# Nanobody variants against a Legionellaceae thioredoxin domain-containing protein

The target is a thioredoxin domain-containing protein from Legionellaceae: MRARIFLGFALAFIIFAADAKESQWLTTMIAEHELSAKQRFVQVSNKNGKSFFSTHGFILFYGSLCPHCKRFAPILKGWANRNKAEVLALSLDNQPLPEFPNFLPATTEWINAAFGSNAINYPALFLVNHKTKALYPVGFGSMTESELHNRMESLIAKVKKYENKGRM

The starting nanobody, numbered sequentially along its chain: EVQLVESGGGVVQPGGSLRLSCAASGFTFSSLIMYWYRQAAGIERELIASINTGGNTGYVDSVKGRFTISRDNSENTMYLQMNSLRAEDTGLYYCAAIYLARPSTNQYWGQGTLVTVSS

Predicted complex (target, then binder):
């Protein structure tokens, strides 16, 4: 199945755990968020061809009092808007950021899916495949706009290769 | 630096109860988000319960309804009340904490307390 683990890079993170013990609440939360977004936007993604962010989105773990989170939130929001990527903002302290007023709680199930046995870090940004529920770490701590851009360009290419490997 | 010290582990029969404590020192307790993790032999440590600064709690499905996390800010202590214990609950139980107000944060860990559920 998805028992293949890539060495190096953060790309192999969590897929193994999510596949083995995938929670219904995780699937429900992602599906509910996607449904709400689709109801609000009639997207014509066919005009632009298949968009990577029609099948993928962001998950952000944050705390409202966290200085690095406050610095990063506008950078992520701006990048996500320009790329038509949805952000699921998960609050560690159940408080909003100005950029993400419609947050959800960072539940124990979400924390386990993202971090496993590793220390919780914040801000933490993940890319999620909406269909497979695979999580790919993007970065931890505040990133500049150019750092986020460069990491996303590299990550998208690697994720496309990884997700297509089962066909070759 | 923050210190977290667990206590209350022990040997108990299936169906029994234990109450774990985590005493915290070295900073403002009410500003911590606190967690219980457990680690069974041969398995990676897993988060099982959380309590945030506002007292909101969360649990994984395997303990929901049997375990209760709580905090007493006047005693600088977090608790885990474990009821209806099962053999699969056997393991090392760690408390952990994060302190969101710092610009750079590490997750802080206790040393663990052993819980053994056996007949």
């Amino acid at each position: 199945m998805r028992a293949r683990i890539f060495l190096g890079f953060a790309l192999a993170f969590i897929i193994f755990a999510a596949d083995a013990k995938e929670s219904q609440w995780l699937t429900t939360m992602i599906a509910e968020h996607e449904l709400s977004a689709k109801q609000r936007f009639v997207q014509v993604s066919n005009k632009n061809g298949k968009s990577f962010f029609s099948t993928h989105g962001f998950i952000l773990f944050y705390g409202s009092l966290c200085p690095h989170c406050k610095r990063f939130a506008p950078i992520l929001k701006g990048w996500a808007n320009r790329n038509k990527a949805e952000v699921l903002a998960l609050s560690l302290d159940n408080q909003p950021l100005p950029e993400f007023p419609n947050f959800l709680p960072a539940t124990t199930e979400w924390i386990n899916a993202a971090f496993g046995s590793n220390a919780i870090n914040y801000p933490a940004l993940f890319l999620v495949n909406h269909k497979t529920k695979a999580l790919y770490p993007v970065g931890f701590g505040s990133m500049t706009e150019s750092e986020l851009h460069n990491r996303m360009e590299s990550l998208i290419a690697k994720v496309k290769k990884y997700e297509n490997k089962g066909r070759m | 630096e923050v210190q977290l010290v667990e206590s209350g582990g022990g040997v108990v029969q299936p169906g029994g109860s234990l109450r774990l404590s985590c005493a915290a020192s070295g900073f403002t307790f009410s500003s911590l988000i606190m967690y219980w993790y457990r680690q069974a032999a041969g398995i990676e440590r897993e988060l099982i319960a959380s309590i945030n600064t506002g007292g909101n709690t969360g649990y994984v499905d395997s303990v929901k309804g049997r375990f209760t996390i709580s905090r007493d800010n006047s005693e600088n202590t977090m608790y885990l009340q474990m009821n209806s214990l099962r053999a699969e609950d056997t393991g090392l139980y760690y408390c952990a904490a994060i302190y969101l107000a710092r610009p750079s944060t590490n997750q802080y860990w206790g040393q663990g307390t052993l819980v053994t559920v056996s007949s």

Every structure and every verdict on binding here comes from computation, not measurement.

## Trial 1: I98S

With I98S in place, the binder is predicted to fall far short of the starting design. Ile98, in the binder's CDR3 loop, rests against target Tyr122, while the serine variant cannot be placed reliably on the target. A small polar side chain is probably a poor substitute for a hydrophobic one beside that ring. Ile98 stays.

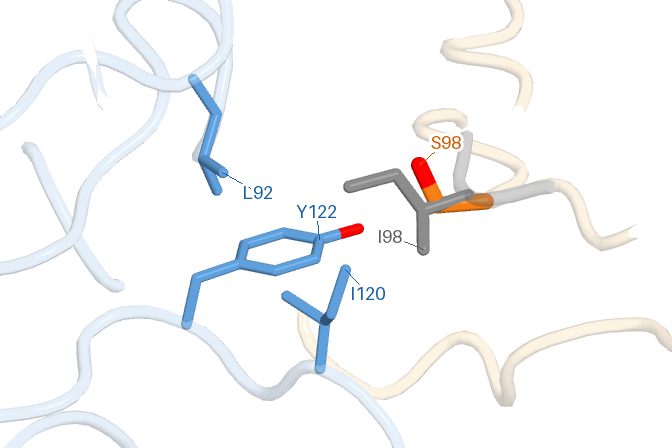
I98S laid onto the earlier pose, with the old side chain in gray, the new one in orange and target Leu92, Ile120 and Tyr122 in blue. Each close-up shows one of several predicted models, with close polar atoms joined by dashes; some don't hold up in repeat predictions, and the text doesn't count them.

## Trial 2: Q107V

As for Q107V, the modelled binding is much looser than the starting design's. Gln107 in CDR3 lies against target Ala119 and Ile120 and hydrogen-bonds to the Ile120 backbone. Valine is shorter and has no polar group to make that bond, which may be why no dependable binding mode emerges. Gln107 is kept.

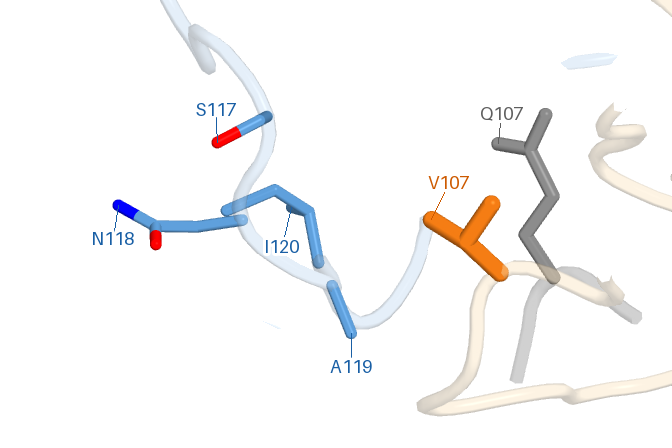
Q107V beside target Ser117, Asn118, Ala119 and Ile120.

## Trial 3: R102G and S104E

The predicted affinity conferred by R102G and S104E exceeds that of the starting design. Both are in CDR3. Position 102 only grazes target Pro67, as arginine or as glycine. Ser104 brushes target His68, whereas Glu104 hydrogen-bonds through its own backbone to target Tyr122, and binder Trp109 gains contact with target Ala119.

Since the new bond uses the main chain, a change in loop shape is a likelier cause than the glutamate's charge, though this trial cannot separate the two changes. Both are carried forward.

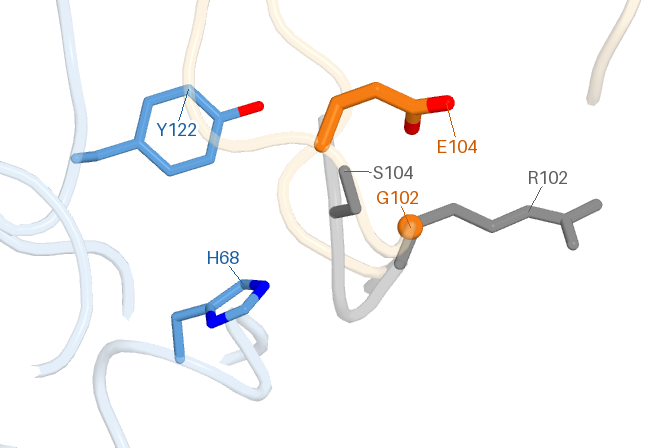
R102G and S104E with target His68 and Tyr122.

## Trial 4: N56S and P103T

The N56S and P103T mutant is expected to bind far less avidly than the best design so far. Beforehand, Asn56 in CDR2 lightly touches target Asn94, and the backbone of Pro103 in CDR3 hydrogen-bonds to target His68. The variant has no trustworthy pose to compare. Losing proline's rigidity could unsettle the loop, but either change may be responsible, and both are dropped.

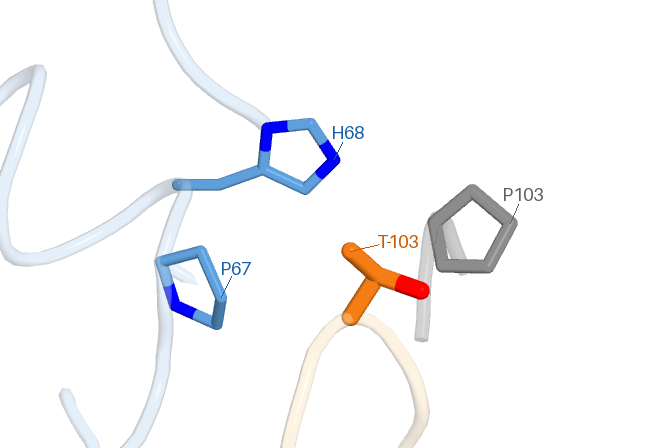
P103T near target Pro67 and His68.

## Trial 5: G58D

In silico, the G58D variant's affinity improves greatly over the best design so far. Gly58 in CDR2 hardly reaches target Thr108. Aspartate sits against target Thr107 and Thr108 and hydrogen-bonds to both the backbone and the side chain of Thr108, although binder Trp109 loses its contact with target Ala119.

Thr108 lies where a target loop passes into a helix. A short carboxylate suits such a spot, since it can accept bonds from an exposed backbone NH and a neighbouring hydroxyl, and that probably explains the gain. Asp58 joins the design.

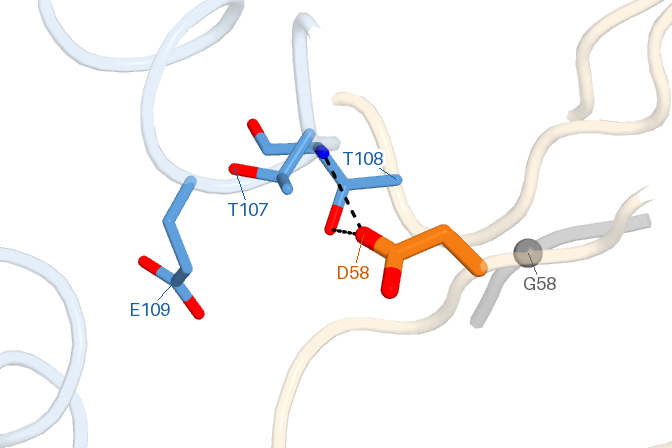
G58D alongside target Thr107, Thr108 and Glu109.

## Trial 6: Y35V

Computationally, the binder carrying Y35V compares unfavorably with the best design so far. Tyr35 in CDR1 leans on target Ile120, while valine makes no consistent contact with the target. Nearby binder Ile33 also loses its packing against target Asp93. Valine is hydrophobic but seems too short to span the gap that the ring fills, so Tyr35 remains.

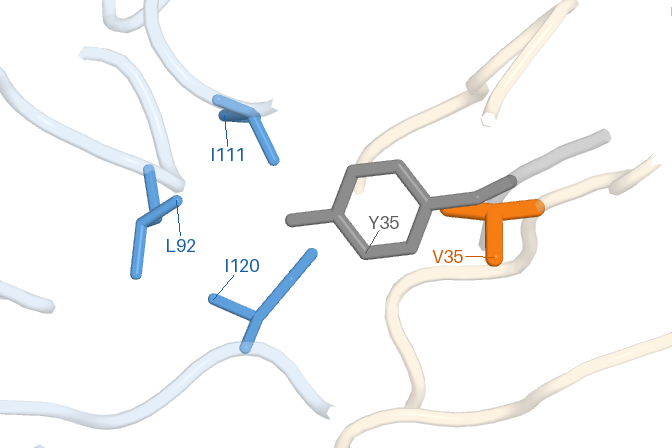
Y35V with target Leu92, Ile111 and Ile120.

## Trial 7: I33L

With I33L in place, the binder roughly matches the best design so far in predicted binding. Either side chain at this CDR1 position nestles against target Leu92 and Asp93. Binder Ile98 picks up a contact with target Ile120, to no evident benefit. The site appears to accept either branching pattern in an aliphatic residue of this size, and Ile33 is retained.

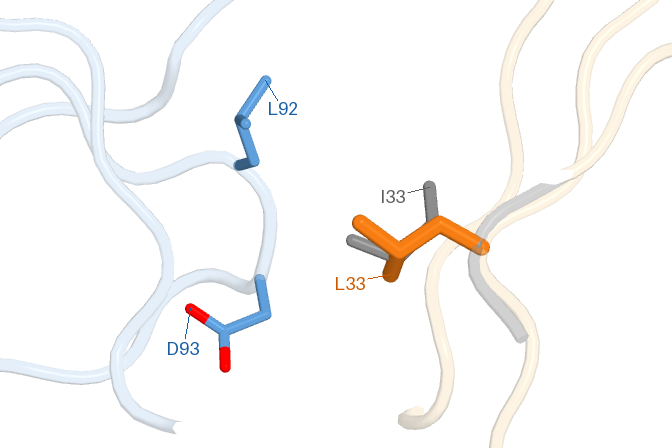
I33L against target Leu92 and Asp93.

## Trial 8: D58H and T105Y

For D58H with T105Y, the prediction is much looser binding than the best design so far. Binder Asp58 hydrogen-bonds to target Thr108, and Thr105 in CDR3 contacts target Tyr122, but the double variant's placement is too uncertain to assign contacts. Histidine removes the carboxylate and tyrosine adds a large rigid ring. Either could do the damage, and neither is kept.

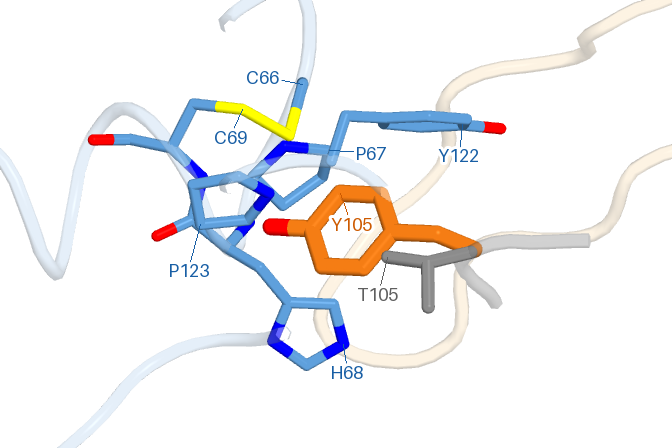
T105Y laid onto the earlier pose, near target Cys66, Pro67, His68, Cys69, Tyr122 and Pro123.

## Trial 9: I33F

The computed affinity conferred by I33F trails that of the best design so far by a wide margin. Phenylalanine meets target Leu92 and Asp93 as isoleucine does, and binder Ile98 gains contact with target Ile120. The harmless leucine shows the same pattern, so the contacts do not explain the drop. The ring may simply be too bulky here. Ile33 stays.

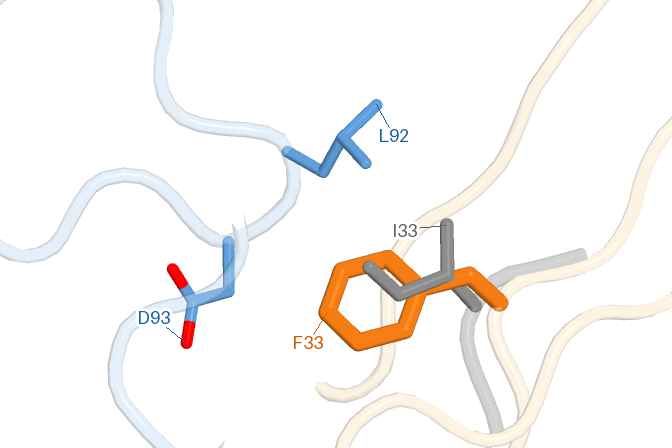
I33F next to target Leu92 and Asp93.

## Trial 10: D58E

The D58E mutant is expected to bind less avidly than the best design so far. Glutamate keeps the contact with target Thr107 and the bond to the Thr108 backbone, but loses the packing on Thr108 and the bond to its hydroxyl. New contacts, from binder Ile98 to target Leu92 and binder Trp109 to target Ala119, do not make up the difference.

The charge is unchanged, which suggests that the extra methylene spoils the geometry. Asp58 is retained.

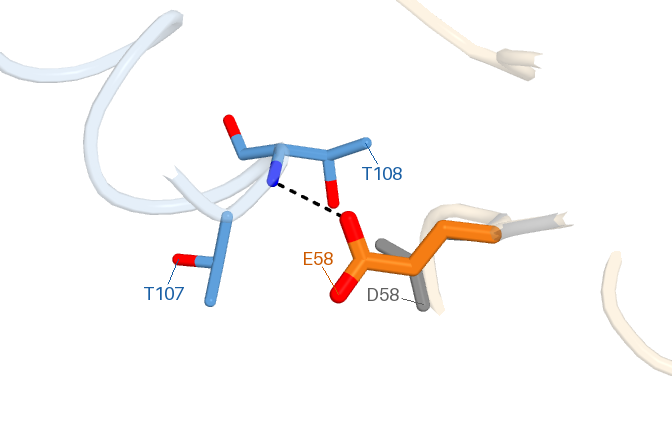
D58E at target Thr107 and Thr108, with the old binder laid onto the new pose.

## Trial 11: P103L and T105K

In silico, the affinity of the P103L and T105K variant declines sharply relative to the best design so far. These CDR3 changes replace a proline whose backbone bonds to target His68 and a threonine that touches target Tyr122. No reliable complex is predicted. As in trial 4, a lost proline accompanies a large drop, but a second change again prevents assigning blame. Both are discarded.

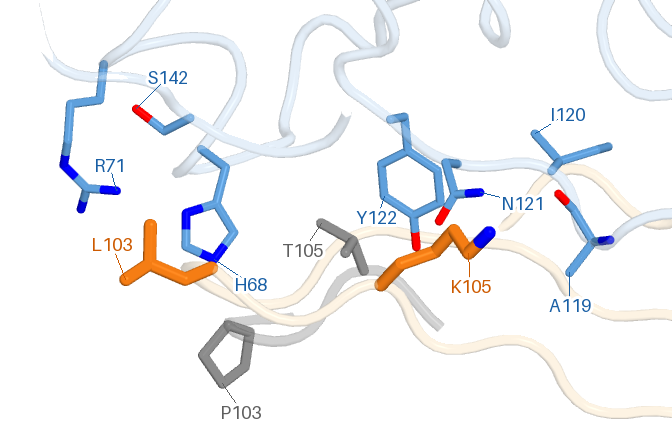
P103L and T105K laid onto the earlier pose, with target residues including His68, Arg71, Asn121 and Tyr122.

## Trial 12: T105R

Computationally, the binder carrying T105R compares favorably with the best design so far. Threonine reaches only target Tyr122. Arginine keeps that contact, extends to target His68 and Gly141, and hydrogen-bonds to target Asn121.

Its long stem offers packing surface and its flat guanidinium tip can donate hydrogen bonds. No salt bridge appears, so reach and bonding are a more plausible explanation than charge alone. Arg105 is carried forward.

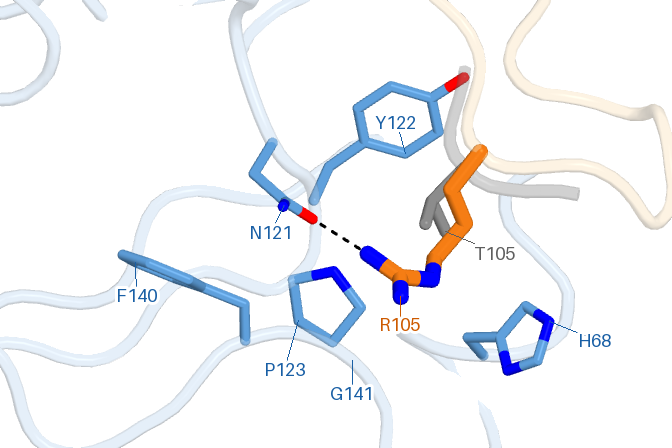
T105R among target His68, Asn121, Tyr122, Pro123, Phe140 and Gly141.

## Trial 13: G102V

With G102V in place, the binder is predicted to perform far below the best design so far. Neither residue does much directly: glycine skims target Pro67 and valine skims target Tyr122. However, binder Arg105 loses its packing against target His68 and Tyr122 and its bond to Asn121. Binder Asn52 and Pro103 gain packing on target Asp93 and His68, respectively, without compensating.

Glycine allows backbone angles that a beta-branched residue resists, so it may let CDR3 bend in the way that positions Arg105. Gly102 stays.

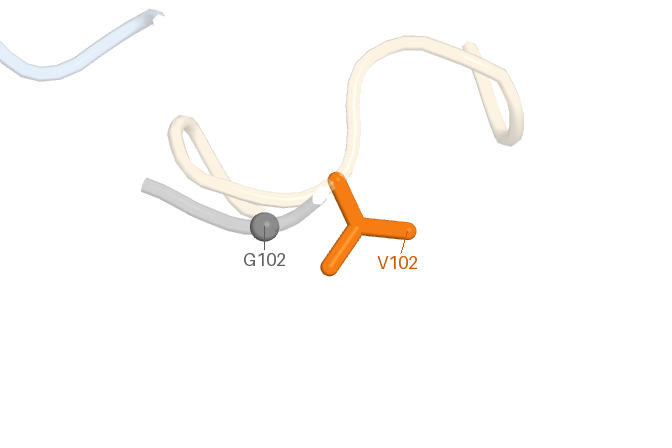
G102V, with no target residue close enough to be drawn.

## Trial 14: L100P and R105G

As for L100P with R105G, modelled binding is far looser than for the best design so far. Leu100 in CDR3 fits among target Gly63, Leu92, Asp93 and Tyr122, and proline trades all that for a main-chain hydrogen bond with the backbone of target Cys66. Gly105 gives up arginine's packing and hydrogen bond, only brushing target Ile120, Asn121 and Tyr122.

The binder also shifts on the target, and its Asn56 loses a bond to target Asn94. Removing two well-packed side chains is the likely cause, with the share of each unknown. Neither change is kept.

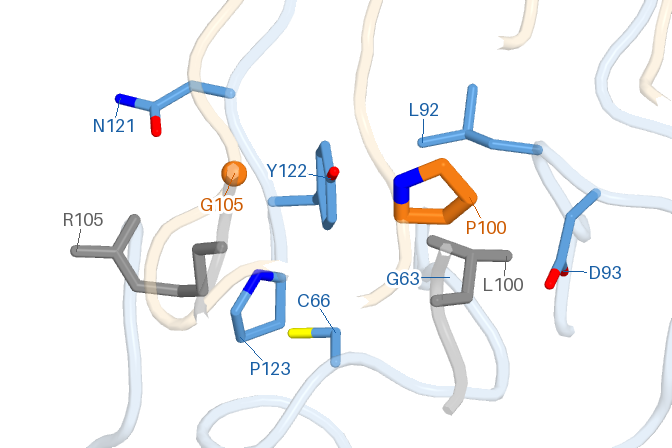
L100P and R105G with target residues including Gly63, Cys66, Leu92, Asp93, Asn121 and Tyr122.

## Trial 15: S50G

The predicted affinity conferred by S50G about equals that of the best design so far. This CDR2 position makes only glancing contact with target Thr108, with or without its side chain, and binder Asn52 gains contact with target Asp93. The hydroxyl apparently contributes little, but removing it brings no advantage, so Ser50 remains.

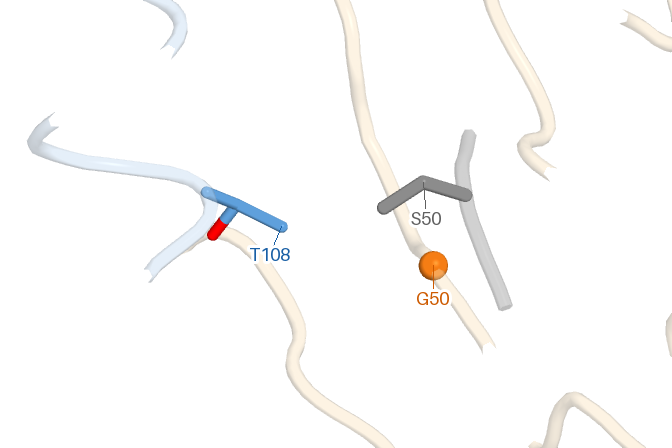
S50G near target Thr108.

## Trial 16: D58L and P103L

The D58L and P103L mutant is expected to bind much less avidly than the best design so far. It yields no credible docked arrangement. A leucine side chain at binder position 58 cannot reproduce aspartate's bonds to target Thr108, and leucine at 103 frees the backbone that bonds to target His68. Two separate parts of the interface may suffer at once, and both changes are dropped.

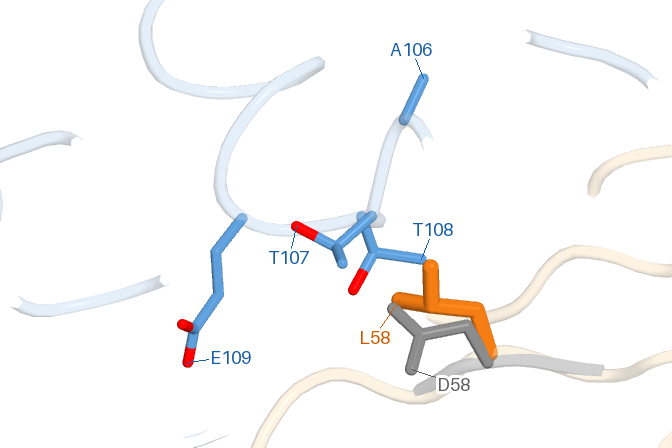
D58L laid onto the earlier pose, beside target Ala106, Thr107, Thr108 and Glu109.

## Trial 17: E104S

In silico, the E104S variant's affinity is on par with the best design so far. In this background Glu104 only just touches target Tyr122, and the restored serine does likewise. That points to R102G as the more useful half of trial 3, although positions 58 and 105 have changed since then. Glu104 is left in place.

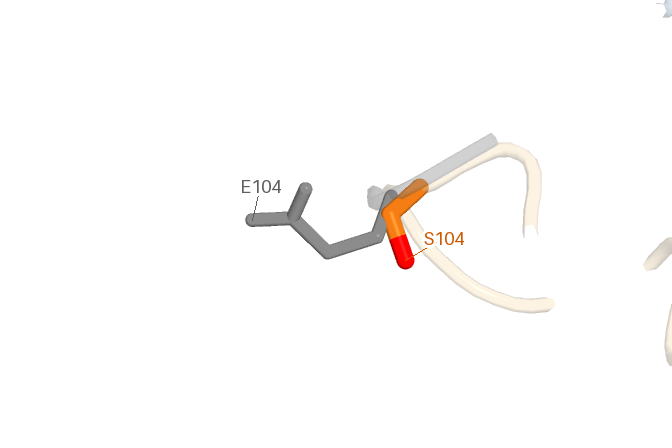
E104S, with no target residue near enough to appear.

## Trial 18: D58P

Computationally, the binder carrying D58P compares very unfavorably with the best design so far. Proline makes a backbone hydrogen bond to target Thr108, but aspartate's side-chain bonds and its packing on Thr107 and Thr108 are gone. Binder Tyr59 and Val60 also lose their backbone bonds to Thr108, while binder Asn52 gains contact with target Asp93.

Proline probably distorts the adjoining main chain as well as removing the carboxylate. Asp58 stays.

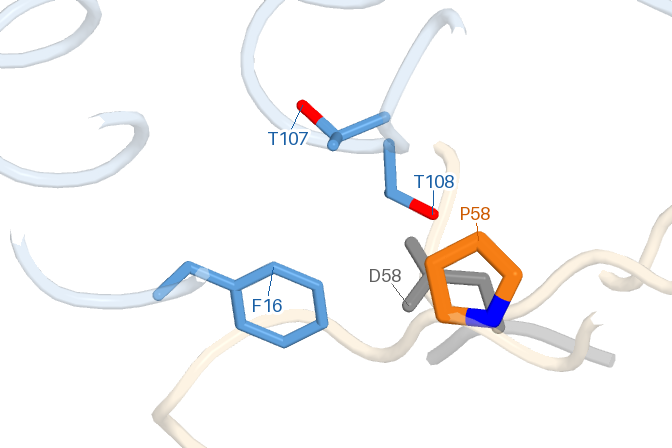
D58P with target Phe16, Thr107 and Thr108.

## The best design: G58D, R102G, S104E and T105R

The design from trial 12 ranks highest, with a confidently modelled interface and predicted binding far better than the starting design's.

Its sequence: EVQLVESGGGVVQPGGSLRLSCAASGFTFSSLIMYWYRQAAGIERELIASINTGGNTDYVDSVKGRFTISRDNSENTMYLQMNSLRAEDTGLYYCAAIYLAGPERNQYWGQGTLVTVSS

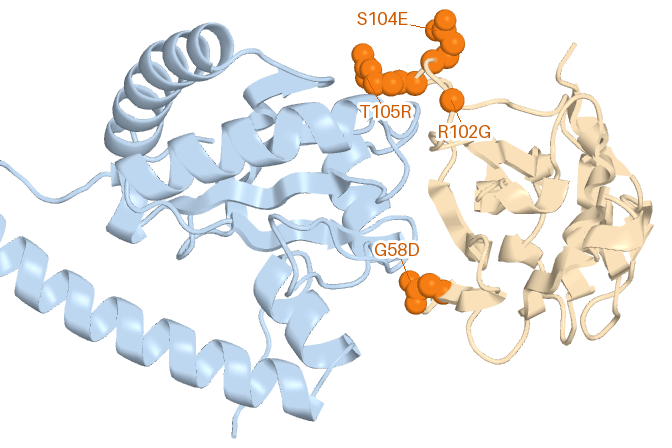
The whole final complex, with the target in pale blue, the binder in pale orange and the side chains that differ from the start as orange spheres.

## What this target wants from a binder

At target Thr107 and Thr108, the predictions favor a short hydrogen-bond acceptor. Aspartate at binder position 58 beats glycine, glutamate and proline, and the backbones of binder Tyr59 and Val60 bond to Thr108 as well.

Along target Ala119 to Tyr122, they favor hydrophobic packing combined with long polar side chains. Binder Tyr35 covers Ile120, and binder Ile98 and Leu100 meet Tyr122, though Leu100 is never changed alone. Binder Gln107 bonds to the target's backbone, while Arg105 reaches target His68, Asn121 and Gly141. Against target Leu92 and Asp93, position 33 does best with isoleucine or leucine.

They also favor glycine at binder position 102, probably for loop shape. Keeping Pro103 looks prudent, although that evidence comes only from paired changes. Positions 50 and 104 tolerate the alternatives tried.

The changes to avoid, on these predictions, are shortening binder residues 35, 98 or 107, putting phenylalanine at 33 or valine at 102, and lengthening or removing the acidic side chain at 58.